# Fitting a minibinder to the ABM domain of SchA

A lone phenylalanine marks one end of the binding site on the ABM domain of SchA, from Streptomyces halstedii. Beyond it, leucines and valines form a hydrophobic patch edged by glutamates and arginines.

Target sequence: VRVVLMLDIRDGTQAEVLDAYERMSDRVAAVPGHISDQLCQSLENPTQWLITSEWESAPEFLAWANSEEHLEMVRPLEPYVRGTHSMRYSVL

Starting binder, 66 residues: SIEETREYRKDDYVIEVVIEDGNVVFYAYGRNVDPFNFLFVFFYLRVADEIKKEYPDYKFKLVYVN

Co-folded model of the target and the binder:
Amino acid sequence: VRVVLMLDIRDGTQAEVLDAYERMSDRVAAVPGHISDQLCQSLENPTQWLITSEWESAPEFLAWANSEEHLEMVRPLEPYVRGTHSMRYSVL
Amino acid sequence: SIEETREYRKDDYVIEVVIEDGNVVFYAYGRNVDPFNFLFVFFYLRVADEIKKEYPDYKFKLVYVN
């Protein structure tokens, strides 16, 4: 499963968002079924960011997404995030 | 029996809180209420932080009601 999370990020907060992402990525690395993640910034619009991740299965991703650990993990992003949009894909 | 209930609202999000017997259960509903919407998650965390001050030893549970 590939998960795509599009983020609308406050202008001028790039260093803070990178620091928050590194903490989140470190915590999620040990979660059952997690394979990888990657943080990207749009070349066309610097406020448009992307977190993409890969998971072994949809049930494992959903168990994580619905967990209290997931909810607490995103807290460091609060000052910088103005909007989110998420999509999930099967890997063929 | 139920000790207390509360209701919190922001935008299209609603959280109804039931406090009972060492548990705090958050029933969340509204438009785009899910764990993938970080704006909702931030709202939940703020509500949970406030209640944690009053009930520091209670167990918290979030339930999505669609």

All structures and outcomes here are computed, and none has been checked by experiment.

## F42R

Could you check whether F42R gives the target a stronger partner than the starting binder?

Prediction: No, an equivalent one, so the starting binder remains the current lead. Binder Phe42 lies against target Val74, Leu77, Glu78 and Val81. Arginine keeps only Glu78, adding a salt bridge, while binder Phe38 reaches target Leu7 and Val81. These gains may offset the lost packing.

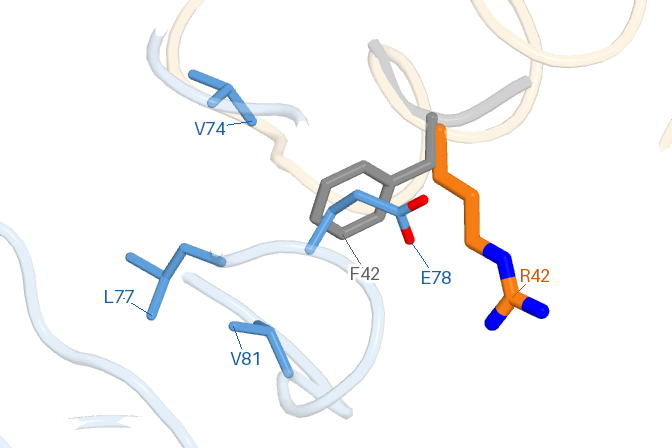
F42R beside target Val74, Leu77, Glu78 and Val81, with the old side chain gray, the new one orange and target residues blue. In every panel, a dashed line is a polar contact in that particular model; the text counts only contacts that most of the models share.

## Y44R

Compare Y44R with the current lead: which is expected to bind more tightly?

Prediction: The current lead, by far. Binder residue 44 trades packing against target Leu71 for a salt bridge to Glu68. Binder Phe36 and Phe38 also lose target Ala65 and Leu77, respectively. An ion pair apparently cannot replace the ring's hydrophobic cover.

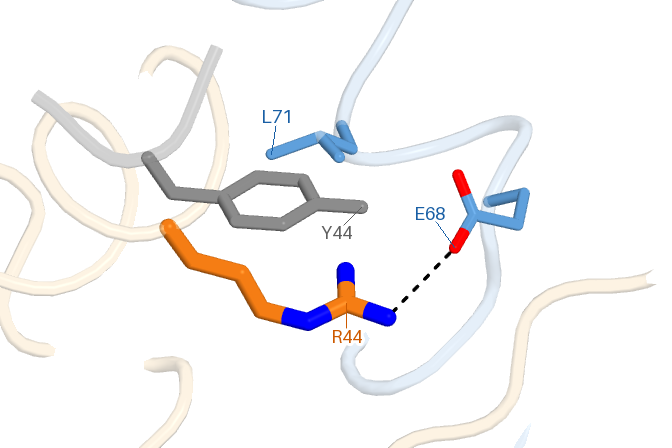
Y44R with target Glu68 and Leu71.

## F36D

If F36D goes into the binder, is the complex more or less stable?

Prediction: About equally stable, and the mutation is dropped. In a binder loop, Phe36 touches target Phe61, Ala65 and Arg88. Aspartate instead hydrogen-bonds to target Ser86, makes a backbone hydrogen bond to Thr84 and pairs with Arg88. This corner seems to accept either chemistry.

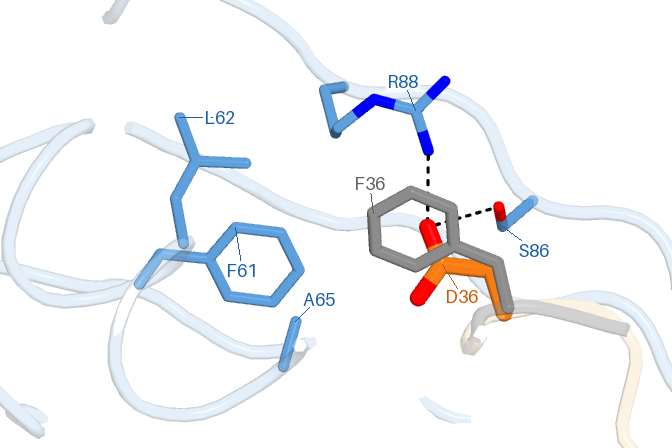
F36D near target Phe61, Ala65, Ser86 and Arg88.

## L39F

Does L39F give the target a stronger partner than the current lead?

Prediction: No, a weaker one. Leu39, on the binder's helix, rests against target Arg82 and Gly83. Phenylalanine adds target Val81, but binder Phe42 loses that contact, and binder Phe38 loses its backbone hydrogen bond to target Thr84. The larger ring may displace its neighbors.

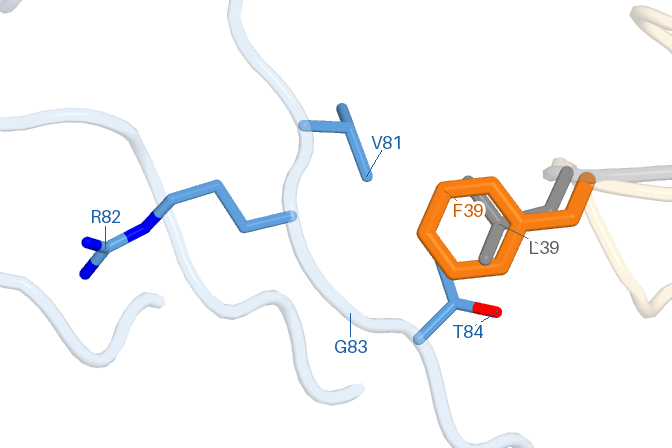
L39F along target Val81, Arg82, Gly83 and Thr84.

## F36L+F38L+A48K

Which is expected to bind more tightly, F36L+F38L+A48K or the current lead?

Prediction: The variant, which becomes the lead. Binder Ala48 has no lasting contact, whereas lysine reaches from the helix to form salt bridges with target Glu68 and Glu72, despite the nearby positive Arg75.

Binder Leu36 keeps target Phe61 and Arg88 and exchanges Ala65 for Ser86. Binder Leu38 gives up target Leu77 but retains Leu5, Val74 and the Thr84 hydrogen bond. The new ion pairs are a plausible cause, though no mutation is tested alone.

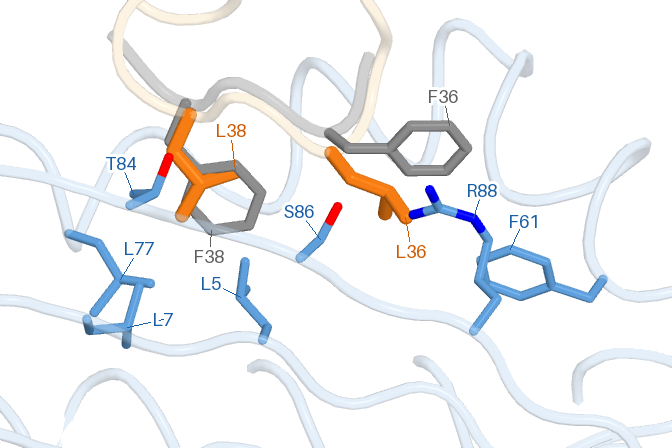
F36L+F38L among target Leu5, Phe61, Leu77, Thr84, Ser86 and Arg88.

## F60V

With F60V in the binder, is the complex more or less stable?

Prediction: More stable, and the mutation is kept. On the binder's fourth strand, Phe60 has no lasting target contact, and valine only grazes target Glu68. So light a touch hardly explains the gain.

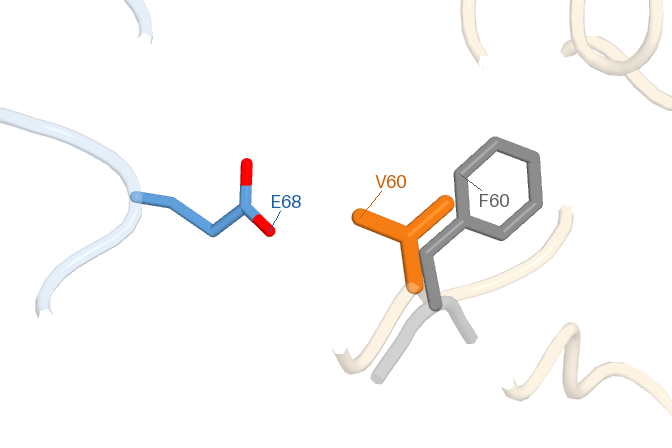
F60V with target Glu68.

## L36F+R46K+V60F

Could you check whether L36F+R46K+V60F makes a stronger partner than the current lead?

Prediction: No, an equivalent one, so the lead stands. Binder Phe36 keeps target Phe61 and replaces Ser86 with Leu62, Ala65 and Arg88. Binder Lys46 lacks arginine's salt bridge to target Glu78, residue 60 leaves target Glu68, and Leu38 loses its hydrogen bond to target Thr84. Wider packing may balance these losses.

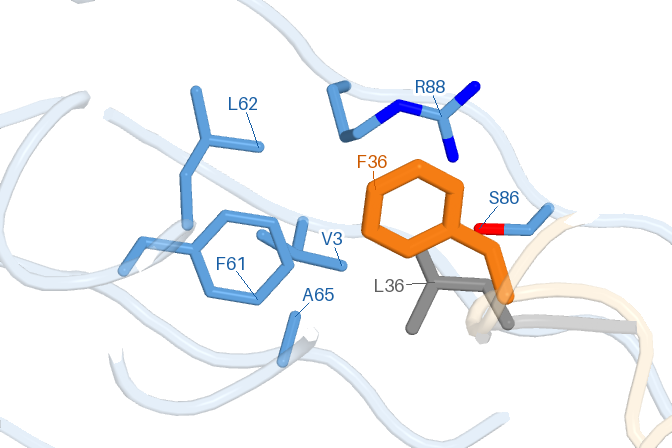
L36F near target Phe61, Leu62, Ala65, Ser86 and Arg88.

## Y13W+F26Y+Y64F

Compare Y13W+F26Y+Y64F with the current lead: which has the tighter modelled binding?

Prediction: The variant, and all three mutations carry forward. Binder strand residues 13 and 26 have no steady hold on the target before or after. Binder Tyr64 brushes target Asn66 and Leu71, and phenylalanine only Asn66. Binder Leu39 gains target Val81, suggesting a subtle repositioning, but the cause is unclear.

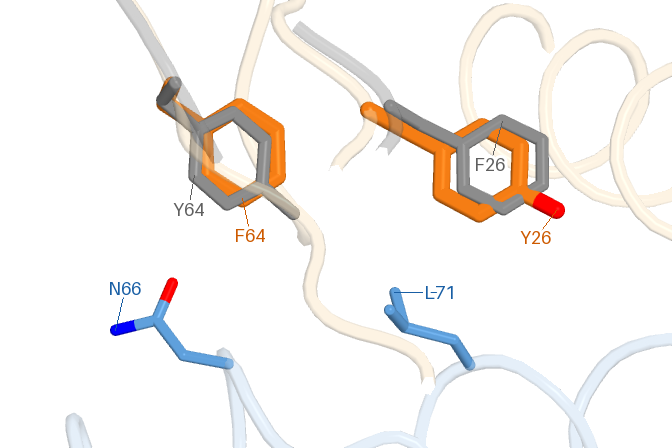
F26Y+Y64F with target Asn66 and Leu71.

## L38N+V60Y+L62Y

If L38N+V60Y+L62Y goes in, is the complex more or less stable?

Prediction: Far less stable. Binder Asn38 keeps the backbone hydrogen bond to target Thr84 but loses leucine's packing against Leu5 and Val74. Binder residue 60 lets go of target Glu68, while binder residue 62 goes from skimming target Glu68 and Leu71 to resting on Leu71. A polar amide in the hydrophobic patch is probably costly, although the tyrosines may contribute.

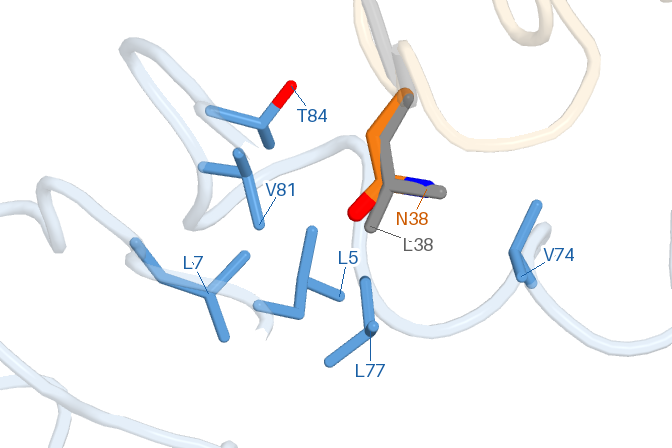
L38N among target Leu5, Leu7, Val74 and Thr84.

## V24P+N32D+V33A

Does V24P+N32D+V33A give the target a stronger partner?

Prediction: No, a weaker one. None of these binder positions engages the target before or after, so direct contacts offer no explanation. Proline lacks a backbone NH and might disturb the binder's third strand, but the two loop mutations could also matter.

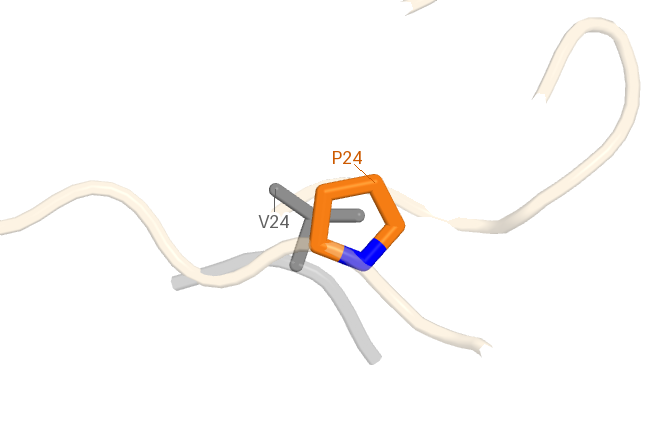
V24P, with no target residue close enough to draw.

## V14T

Which is expected to bind more tightly, V14T or the current lead?

Prediction: Neither; they look equivalent, and valine stays. Both residues are β-branched, which suits a binder strand, and neither engages the target. Binder Leu39 loses target Val81 at no evident cost.

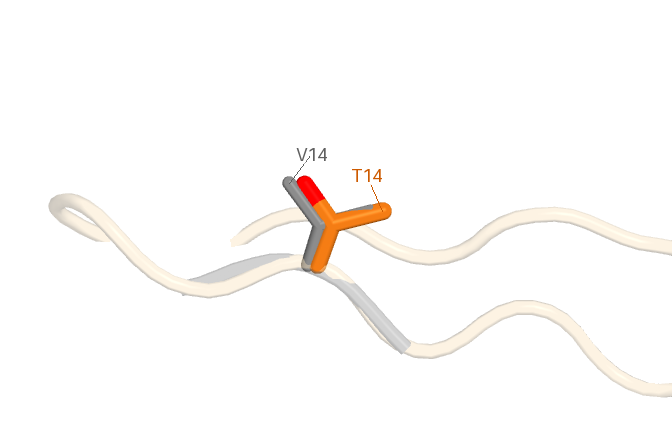
V14T, with no target residue in range.

## R31P

With R31P in the binder, is the complex more or less stable?

Prediction: About equally stable, so arginine stays. Neither residue makes a lasting target contact from this loop. Binder Leu36 picks up target Arg88 without apparent benefit.

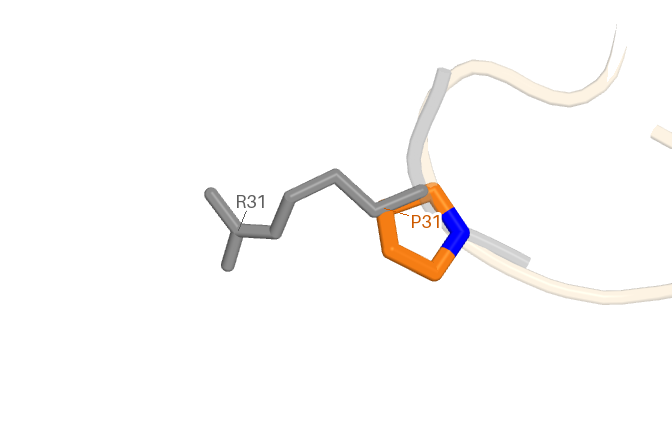
R31P, with no target residue near enough to show.

## L36Y

Could you check whether L36Y makes a stronger partner than the current lead?

Prediction: No, a slightly weaker one. Binder Tyr36 keeps target Phe61 and swaps Ser86 for Ala65 and Arg88. Binder Leu38 loses its hydrogen bond to target Thr84, and binder Leu39 loses target Val81 and Gly83. That bond also disappears in L36F+R46K+V60F without a net penalty, so the lost packing may tip the balance.

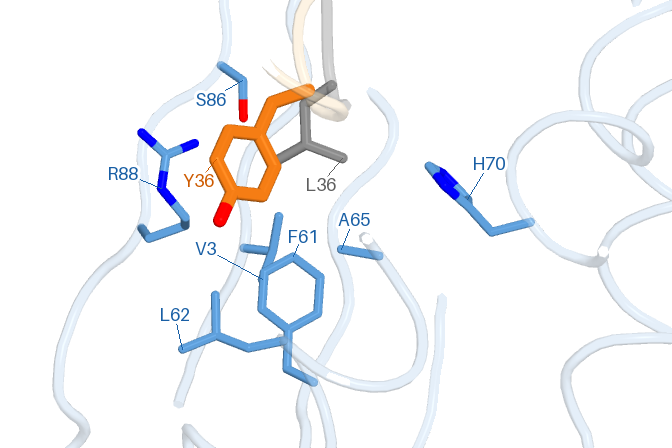
L36Y near target Phe61, Ala65, Ser86 and Arg88.

## L62I

Compare L62I with the current lead: which is expected to bind more tightly?

Prediction: The L62I variant, slightly, and it takes the lead. Binder Leu62 skims target Glu68 and Leu71, and isoleucine also brushes Asn66. Its β-branching may suit the strand, but such faint contacts settle little.

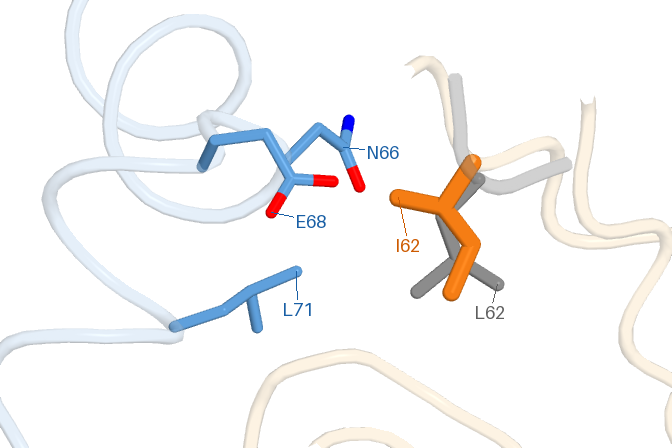
L62I beside target Asn66, Glu68 and Leu71.

## Y13W+F26Y+F36L+F38L+A48K+F60V+L62I+Y64F

The best design carries these mutations. Its interface is modelled with confidence, and its predicted binding is far better than the starting binder's.

Final sequence: SIEETREYRKDDWVIEVVIEDGNVVYYAYGRNVDPLNLLFVFFYLRVKDEIKKEYPDYKVKIVFVN

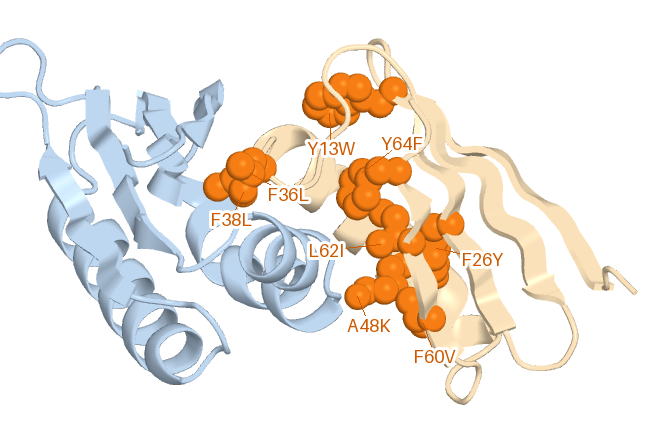
The final complex, with the target pale blue, the binder pale orange and mutated side chains as orange spheres.

The predictions favor a helix with a hydrophobic face. Binder Leu38 covers target Leu5 and Val74 and makes a backbone hydrogen bond to Thr84, while binder Leu39 lies along target Val81 to Gly83. Binder Val41, Phe42, Tyr44 and Leu45 together cover target Leu71, Val74 and Leu77.

Complementary charges line the rim: binder Arg46 meets target Glu78, binder Lys48 meets target Glu68 and Glu72, and binder Asp49 meets target Arg75. On the binder's loop, position 36 tolerates leucine, phenylalanine or aspartate in the backgrounds tested, with tyrosine slightly behind leucine. On its strand, Val60 and, narrowly, Ile62 are preferred.

The predictions disfavor arginine at binder position 44 and phenylalanine at 39. Less certainly, since these come with other mutations, they argue against a polar side chain at 38 and proline at 24.